The target is a transcription negative regulator from Aeromonadaceae.

Target sequence: MLNMDFSQPVSLSYQPDRWQPSPAAGVWRYPLEREAAECGHVTSLVRFEPGAVFPEHEHPLGEEFWVLEGTFSDENGDYEAGCYVRHPPGSRHRAFSRDGCVIFVKLNQFAPGDDAFKVVREEQGLWLTGEHGFRRLALHRYDGVNTSLLAFAEGGRFPACCYRAGLELLVLEGELSDGTERFGPLSWLRLPPMTVPGLQASGHCRLWVRTGHLAGARPVEHAI

Starting nanobody binder, numbered sequentially along its chain: QVQLQESGGGLVQPGGSLRLSCAASGRLSILYSMSWFRQAPGKEREFVATAEQLFGRTFYADSVQGRFTVSRDNAKNTVYLQMNSLKPEDTAVYYCAIGPFSSRDENAKYWGQGTQVTVSS

The two are predicted to dock like this:
């Protein structure tokens, strides 16, 4: 198990030496959350080398991903950088990338009833202007869980409110700081319920952000 | 849009050294690698070296292994190729290239205009 206690804060700056081979040749993993070796809850970066194939597989509780670079492909289409894709629970597909790609993926985390197929392309999305240096693009919303992109101009501050059901983010561009540590591109932060974050952007910054999914979202253990 | 500008080429005697620079304008993704290629007159362009940023690795063509070193200065958005123990066979136009992942072929997304390196007595 890796980072499966959602009551604990996690802050990981990007570390190139964390990449690990997967069972599929040319497919690499950068684990962030992992319940078990080859099944269950997963949050990870994944790299496909050019021409790499991951064999047909199924995700009983869904799959969603953000394409960071290159093009991810399956039987349903090609998804370039800046695409958010959701595959409903029980979907099967064979994943490949002709020219290579890197994705941020979440497996087996869909809430009951949250089972729509979805594709959102950043270039076609609607950015809503917020307060100084803050813009938001909605990716998906279900039952109090919000997934979105945030963009900040120089000096923008991450919204400093109480995230009652938790906060998770991945730095896409630029840098965040908590006053003691700096988090550049591909840094991953997860803050438990009832956290008030003190984060500030240094210059232009873009984030993938999810809120509302961490309250009561712990692995179930059998009582004896 | 990324634009690449190579510099540091010139004429050098066999056994000498040169340091090439490639300055990138625009925003570079941490997901991109920077590579050097070269093309001698009448020959196909060939891979020289790459600095792969995602995995933090460097790769070199066999013909330059141990003589050339690729490095990067992220503050200046610049990649360097240190060329030591130069041989007449190293005479070529040297191109900087940027693209996703380590690429040992010509699948790079952005190319510079090239800088001439001539190794002769």
């Amino acid at each position: 198990m890796l980072n499966m206690d959602f009551s604990q804060p996690v802050s990981l700056s990007y570390q190139p030496d964390r990449w690990q081979p997967s069972p599929a040749a040319g497919v690499w993993r950068y684990p962030l959350e992992r319940e078990a070796a080859e099944c269950g809850h997963v949050t990870s970066l994944v790299r496909f080398e050019p021409g790499a194939v991951f064999p047909e597989h199924e995700h009983p509780l869904g799959e969603e991903f953000w394409v960071l670079e290159g093009t991810f492909s399956d039987e349903n289409g090609d998804y370039e950088a800046g695409c958010y894709v959701r595959h409903p629970p029980g979907s099967r597909h064979r994943a490949f990338s002709r020219d290579g790609c890197v994705i941020f993926v979440k497996l087996n985390q869909f809430a009951p009833g949250d089972d729509a197929f979805k594709v959102v392309r950043e270039e076609q999305g609607l950015w809503l202007t917020g307060e100084h240096g803050f813009r938001r693009l909605a990716l998906h919303r279900y039952d109090g869980v919000n997934t979105s992109l945030l963009a900040f101009a120089e000096g923008g501050r991450f919204p400093a409110c109480c995230y009652r059901a938790g906060l998770e983010l991945l730095v896409l561009e630029g840098e965040l700081s908590d006053g003691t540590e700096r988090f550049g591109p591909l840094s991953w932060l997860r803050l438990p319920p009832m956290t008030v974050p003190g984060l500030q952007a240094s210059g232009h910054c873009r984030l993938w952000v999810r809120t509302g999914h961490l309250a009561g979202a712990r692995p179930v253990e059998h009582a004896i | 849009q990324v634009q690449l500008q190579e510099s540091g080429g010139g004429l050098v005697q066999p056994g000498g050294s040169l340091r090439l620079s490639c300055a990138a304008s625009g925003r570079l993704s941490i997901l991109y690698s920077m590579s050097w290629f070269r093309q001698a007159p009448g020959k196909e362009r060939e891979f020289v070296a790459t600095a792969e940023q995602l995995f933090g690795r460097t790769f070199y063509a066999d013909s330059v292994q141990g003589r050339f070193t690729v490095s990067r200065d992220n503050a200046k958005n610049t990649v360097y190729l240190q060329m030591n123990s130069l041989k007449p066979e190293d005479t070529a136009v040297y191109y900087c290239a940027i693209g996703p992942f380590s690429s040992r072929d010509e699948n790079a997304k952005y190319w510079g205009q090239g800088t001439q390196v001539t190794v002769s007595s």

All structures and shifts in binding described here are computed predictions, and none has been checked by experiment.

## Variant 1: p.Phe55Tyr

Binder Phe55, in CDR2, rests against target Trp19, Trp28 and Arg47. What does adding a hydroxyl do?

Prediction: Binding is much weaker than for the starting design, which remains the parent sequence. No reliable binding mode emerges; the hydroxyl may crowd the site or be costly to bury.

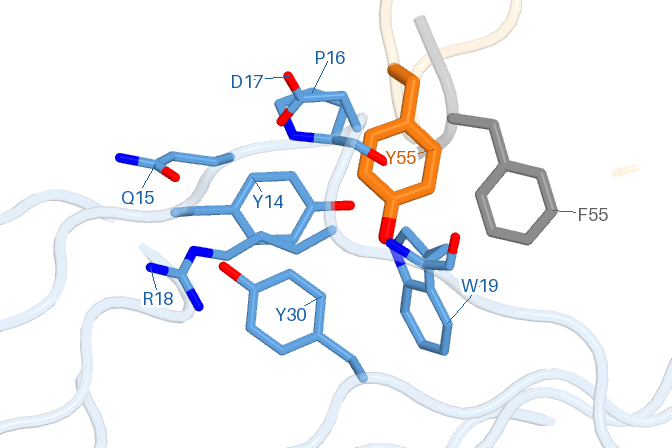
Binder p.Phe55Tyr overlaid on the parent's pose, with the old side chain gray, the new one orange and target residues, including Pro16 and Trp19, blue. Dashes in these pictures mark polar contacts in a single prediction; the text follows the consensus of the predictions, so the two can differ.

## Variant 2: p.Leu54Tyr

Binder Leu54, in CDR2, touches target Tyr14, Trp19 and Arg47, with a backbone hydrogen bond to Tyr14. How does an aromatic ring fare here?

Prediction: The substitution is very harmful. The binder cannot be placed with confidence, perhaps because tyrosine is too bulky for this spot.

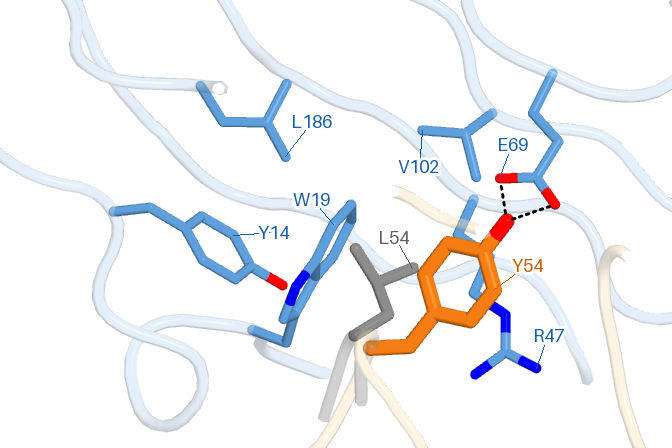
Binder p.Leu54Tyr with target Tyr14, Trp19 and Arg47.

## Variant 3: p.Arg57Leu

Binder Arg57, in CDR2, lies near another positive charge, target Arg47. What follows from making it neutral?

Prediction: Binding is weaker. The modelled arrangement is uncertain and offers no explanation, but removing an apparent repulsion is evidently not enough.

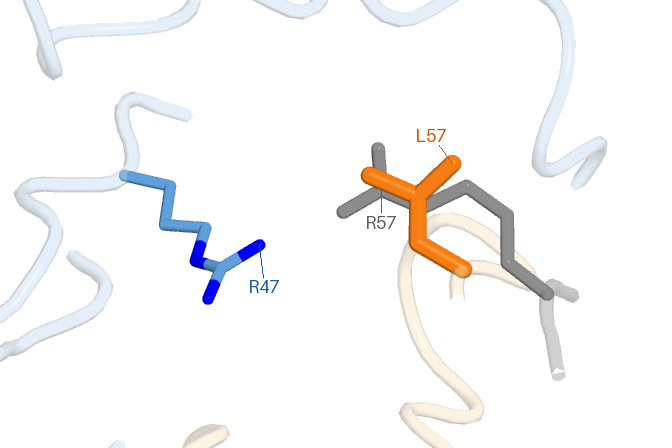
Binder p.Arg57Leu with target Arg47.

## Variant 4: p.Phe55Met

Can a flexible thioether stand in for the binder's Phe55 ring against target Trp19, Trp28 and Arg47?

Prediction: Binding is much stronger, and this variant becomes the parent sequence. Met55 keeps the same partners, probably fitting them better than a rigid ring. Binder Arg57 gains a salt bridge to target Glu49, while binder Arg27 loses its bonds to target Glu173 and His204.

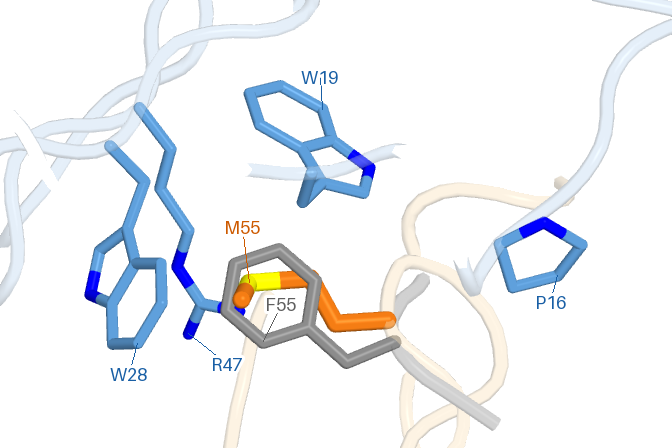
Binder p.Phe55Met with target Trp19, Trp28 and Arg47.

## Variant 5: p.Gln53Asn and p.Phe101Arg

Binder Gln53, in CDR2, grazes target Pro16. Binder Phe101, in CDR3, covers target Arg47, Glu69, Gly70 and Gly100 through Val102. What if the first is shortened and the second charged?

Prediction: The pair is very harmful. No dependable complex is found. Placing arginine beside target Arg47 is a plausible cause, though neither substitution is tested alone.

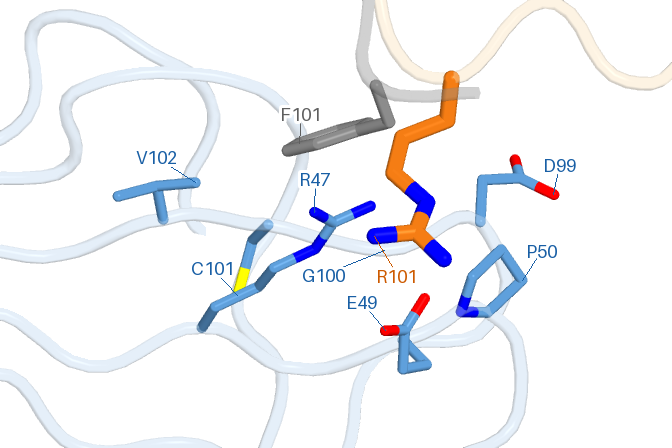
Binder p.Phe101Arg overlaid on the parent's pose, with target Arg47, Gly100 and Cys101.

## Variant 6: p.Met55Tyr and p.Arg57Trp

Binder Met55 meets target Trp19, Trp28 and Arg47, while binder Arg57 pairs with target Glu49. How do aromatics suit these positions?

Prediction: Binding is far weaker, with no convincing placement. Tyrosine at 55 already fares badly alone, and tryptophan cannot form the salt bridge, so both may contribute.

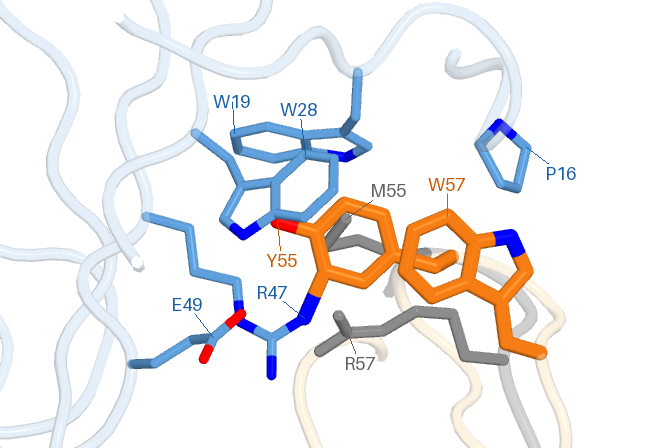
Binder p.Met55Tyr and p.Arg57Trp with target Trp19, Trp28, Arg47 and Glu49.

## Variant 7: p.Arg27His and p.Leu31Val

In CDR1, binder Arg27 brushes target His204, and binder Leu31 lies against target Leu68, Glu69 and Val102. What do shorter side chains do?

Prediction: Together they are very harmful. His27 hydrogen-bonds to target Glu173, but Val31 reaches only target Glu69, which binder Phe101 no longer contacts. Lost hydrophobic packing may be responsible, even though binder Leu54 picks up target Val102.

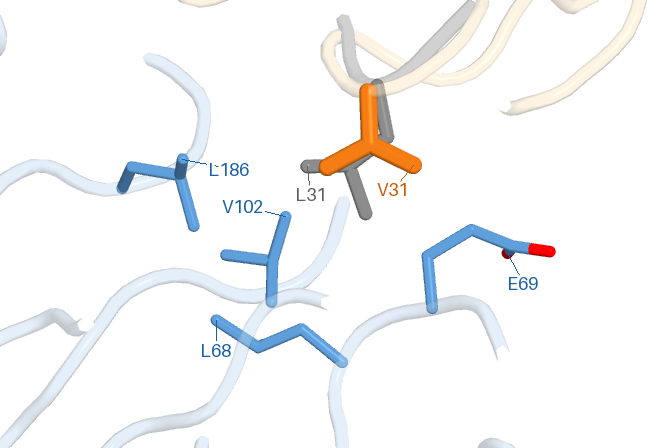
Binder p.Leu31Val with target Leu68, Glu69 and Val102.

## Variant 8: p.Gly56Glu and p.Lys109Arg

Binder Gly56, in CDR2, only skims target Pro16, and binder Lys109, in CDR3, has no lasting partner. What do glutamate and arginine change?

Prediction: The pair is helpful, and both join the parent sequence. Glu56 settles against target Pro16, and Arg109 forms a salt bridge with target Glu69; either could account for the gain. Binder Leu54 also gains packing with target Tyr14, while binder Phe101 leaves target Glu69 and Val102.

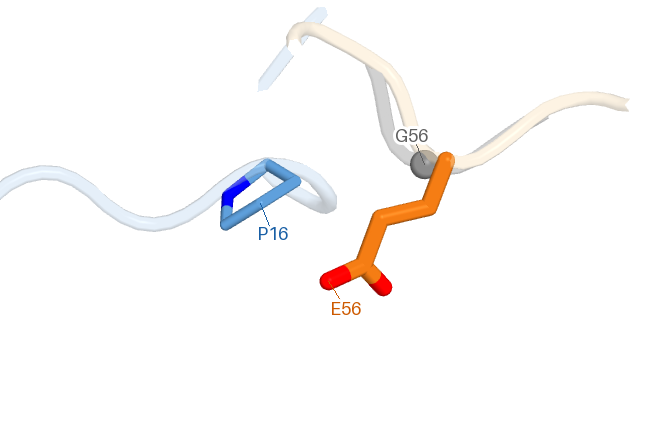
Binder p.Gly56Glu with target Pro16.

## Variant 9: p.Glu106Gly

Binder Glu106, in CDR3, sits near the similarly negative target Asp99. Does removing its side chain matter?

Prediction: The substitution is harmless, leaving binding about the same, and is not kept. The like-charge pairing disappears, but so does the bridge from binder Arg109 to target Glu69, so the effects may cancel.

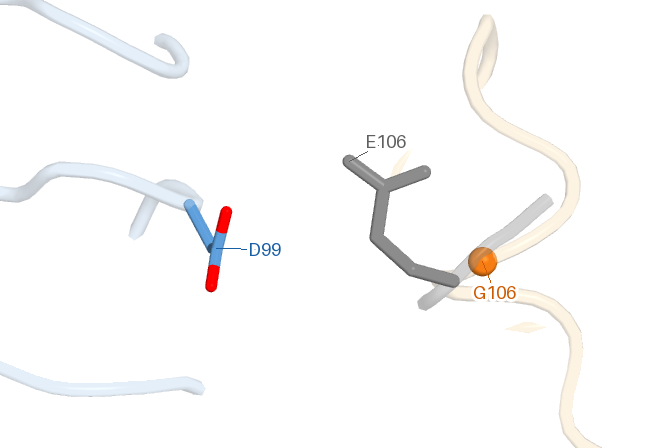
Binder p.Glu106Gly with target Asp99.

## Variant 10: p.Met55Tyr and p.Arg109His

Binder Met55 sits against target Trp19, Trp28 and Arg47, and binder Arg109 bridges to target Glu69. What happens with a ring at each position?

Prediction: Binding is much weaker, and the complex is poorly defined. This matches the other Tyr55 variants, and histidine, being mostly neutral, probably gives up the salt bridge too.

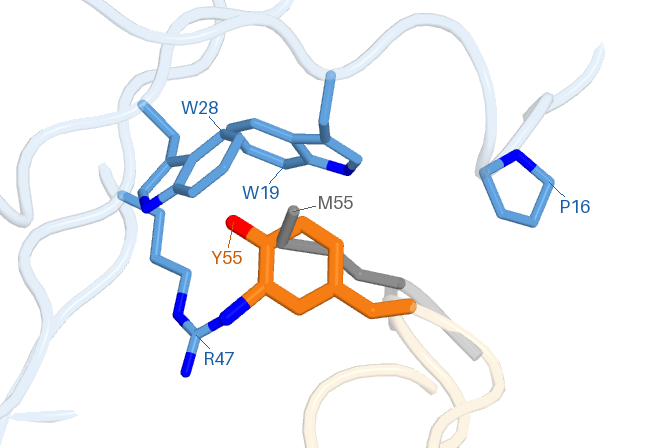
Binder p.Met55Tyr with target Trp19, Trp28 and Arg47.

## Variant 11: p.Met55Leu and p.Asn107Tyr

Binder Met55 contacts the target's Trp19, Trp28 and Arg47, while binder Asn107, in CDR3, scarcely reaches target Asp99. How do leucine and tyrosine compare?

Prediction: The combination is harmful. Leu55 retains those neighbours, and Tyr107 touches target Pro50 and Asp99 and hydrogen-bonds to the target's Arg98 backbone. However, binder Arg104 loses its salt bridge to target Asp99. That loss, or a poorer fit of branched leucine, may outweigh the additions.

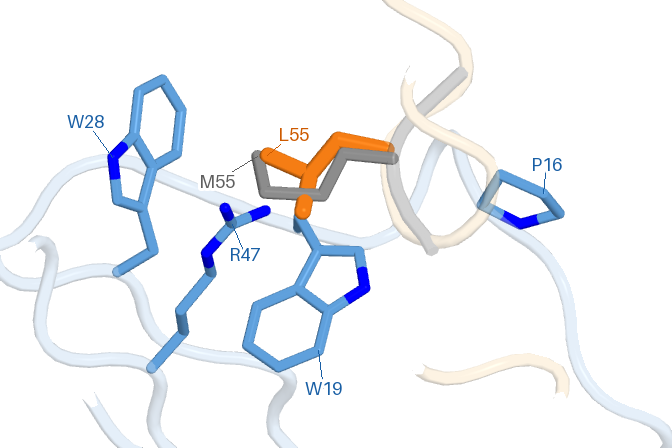
Binder p.Met55Leu with target Trp19, Trp28 and Arg47.

## Variant 12: p.Ser33Asp

Binder Ser33, in CDR1, makes no consistent contact with the target. What does a negative charge do here?

Prediction: Binding is stronger, and Asp33 enters the parent sequence. It only just reaches target Arg47, but opposite charges can attract without close packing. Better seating may also contribute, as binder Ile30 gains contact with target Pro185, and binder Leu54 with target Val102.

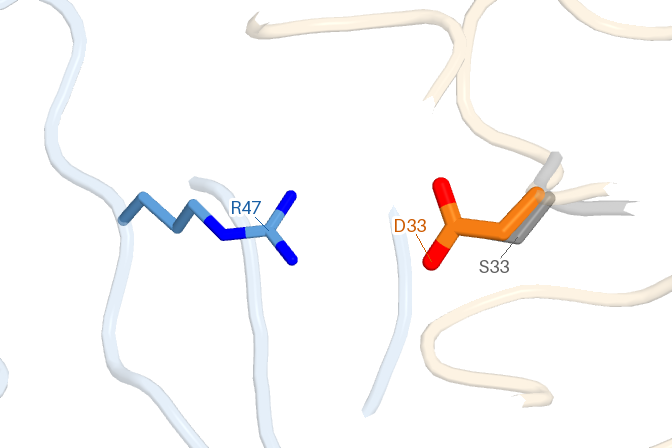
Binder p.Ser33Asp with target Arg47.

## Variant 13: p.Tyr32Trp and p.Asn107Asp

Binder Tyr32, in CDR1, lightly touches target Glu69, and binder Asn107 now hydrogen-bonds to the target's Asp99 backbone. What comes of a larger ring and another acid?

Prediction: The pair is harmful. Trp32 hydrogen-bonds to target Glu69, and binder Arg27 regains target Glu173 and His204. Yet Asp107 disengages, and binder Arg104 loses target Pro50 and Arg98, possibly because target Asp99 repels the new acid.

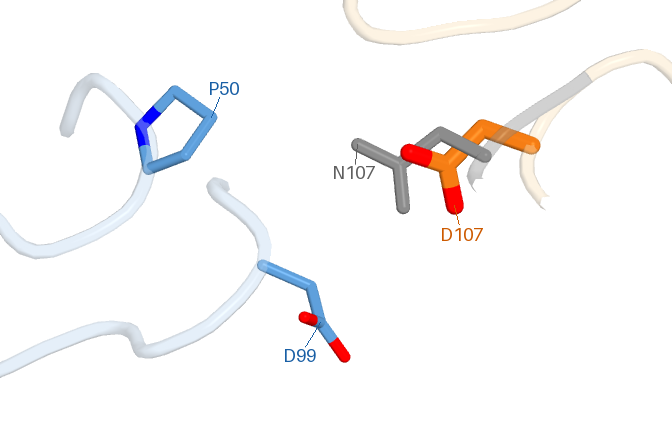
Binder p.Asn107Asp with target Pro50 and Asp99.

## Variant 14: p.Leu31Lys

Binder Leu31 touches the target's nonpolar Leu68 and Val102 as well as its acidic Glu69. Does lysine suit this mixed surface?

Prediction: Binding is weaker. Lys31 keeps target Leu68 and Glu69 but gains no salt bridge and, like valine earlier, loses Val102. This suggests that hydrophobic reach matters more here than charge.

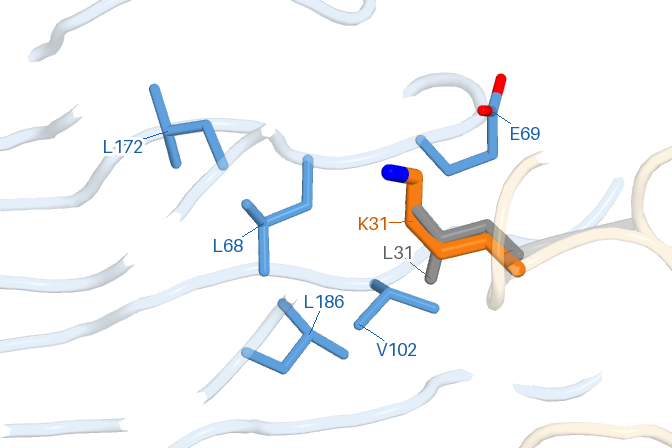
Binder p.Leu31Lys with target Leu68, Glu69 and Val102.

## Variant 15: p.Phe101Tyr

Binder Phe101 now lies against target Arg47, Pro50, Gly100 and Cys101. What is the effect of a hydroxyl on this ring?

Prediction: The substitution is harmful, although Tyr101 hydrogen-bonds to target Arg47 and the backbones of target Phe48 and Cys101. These bonds may not repay the cost of stripping water from the hydroxyl, and binder Leu54 also loses target Val102.

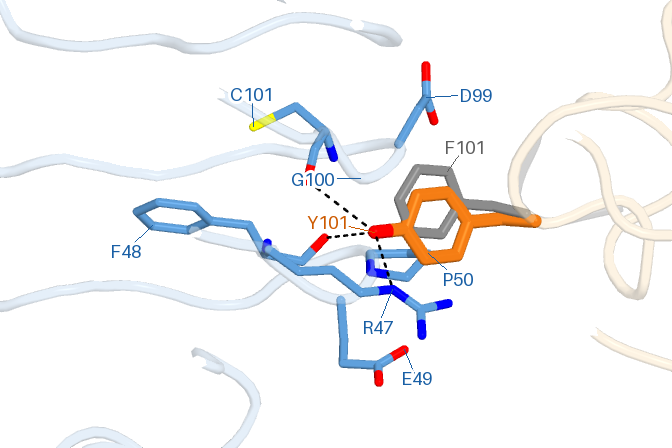
Binder p.Phe101Tyr with target Arg47, Phe48, Pro50 and Cys101.

## Variant 16: p.Phe101Lys

How does a flexible, positive chain fare in place of binder Phe101, among target Arg47, Pro50, Gly100 and Cys101?

Prediction: Binding is far weaker. Lys101 merely grazes target Asp99, binder Leu54 loses target Val102, and binder Arg104 loses target Pro50. Lysine probably cannot replace the ring's packing and may be repelled by target Arg47.

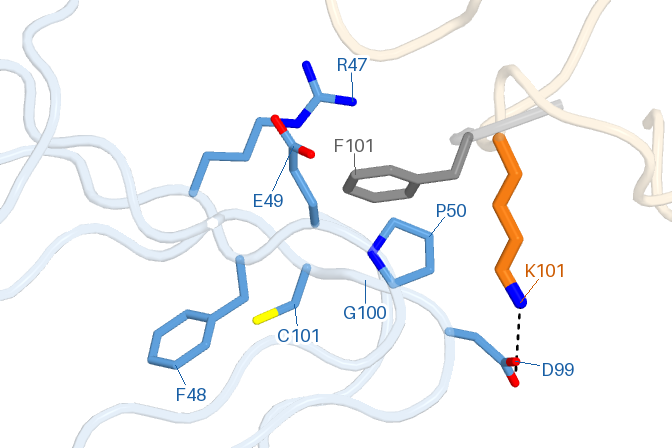
Binder p.Phe101Lys with target Arg47, Pro50 and Asp99.

## Variant 17: p.Phe101Leu

Binder Phe101 spans target Arg47, Pro50, Gly100 and Cys101. What if it stays hydrophobic but becomes smaller?

Prediction: The substitution is very harmful. Leu101 holds only target Gly100 and Cys101, and binder Arg104 and Asn107 lose their bonds to the target's Arg98–Asp99 loop. The ring seems both to fill the site and to position the rest of CDR3.

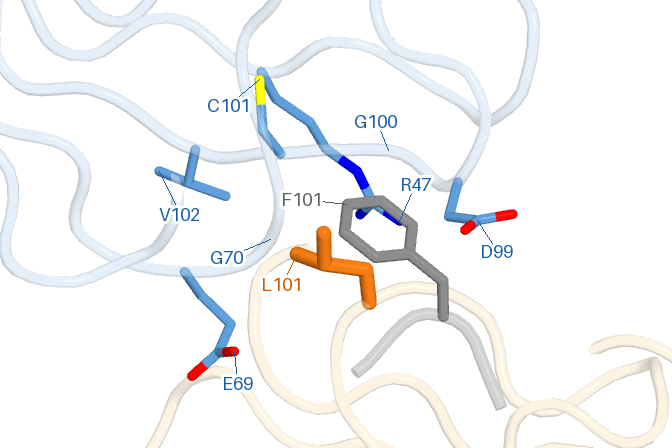
Binder p.Phe101Leu with target Arg47, Gly100 and Cys101.

## What the predictions favor

The best design is variant 12, carrying p.Ser33Asp, p.Phe55Met, p.Gly56Glu and p.Lys109Arg. Its interface is confidently modelled, and its predicted binding is much stronger than the starting design's.

Final sequence: QVQLQESGGGLVQPGGSLRLSCAASGRLSILYDMSWFRQAPGKEREFVATAEQLMERTFYADSVQGRFTVSRDNAKNTVYLQMNSLKPEDTAVYYCAIGPFSSRDENARYWGQGTQVTVSS

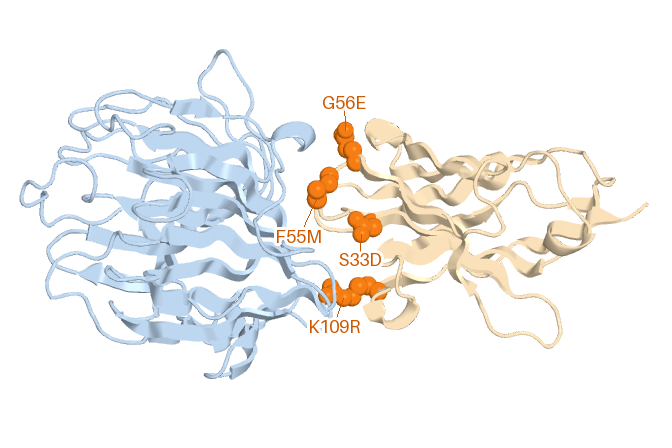
The final complex, with the target pale blue, the binder pale orange and the substituted side chains as orange spheres.

The predictions favor a closely fitted hydrophobic core. On the binder, this means flexible Met55 against target Trp19, Trp28 and Arg47; Leu54 and Ile30 beside target Tyr14; Leu31 reaching target Leu68 and Val102; and the plain Phe101 ring across target Arg47, Pro50, Gly100 and Cys101.

Around that core, they favor complementary charges: binder Asp33 and Glu52 near target Arg47, and binder Arg57, Arg104 and Arg109 facing target Glu49, Asp99 and Glu69, respectively. Neutral binder Asn107 bonds to the target's Asp99 backbone. Binder Glu56 rests on target Pro16, though its benefit cannot be separated from that of Arg109.

They disfavor tyrosine at binder positions 54, 55 and 101, lysine at 31 or 101, and leucine at 57 or 101. Be wary, too, of new contacts that come at the expense of CDR3's hold on the target's Arg98–Asp99 loop.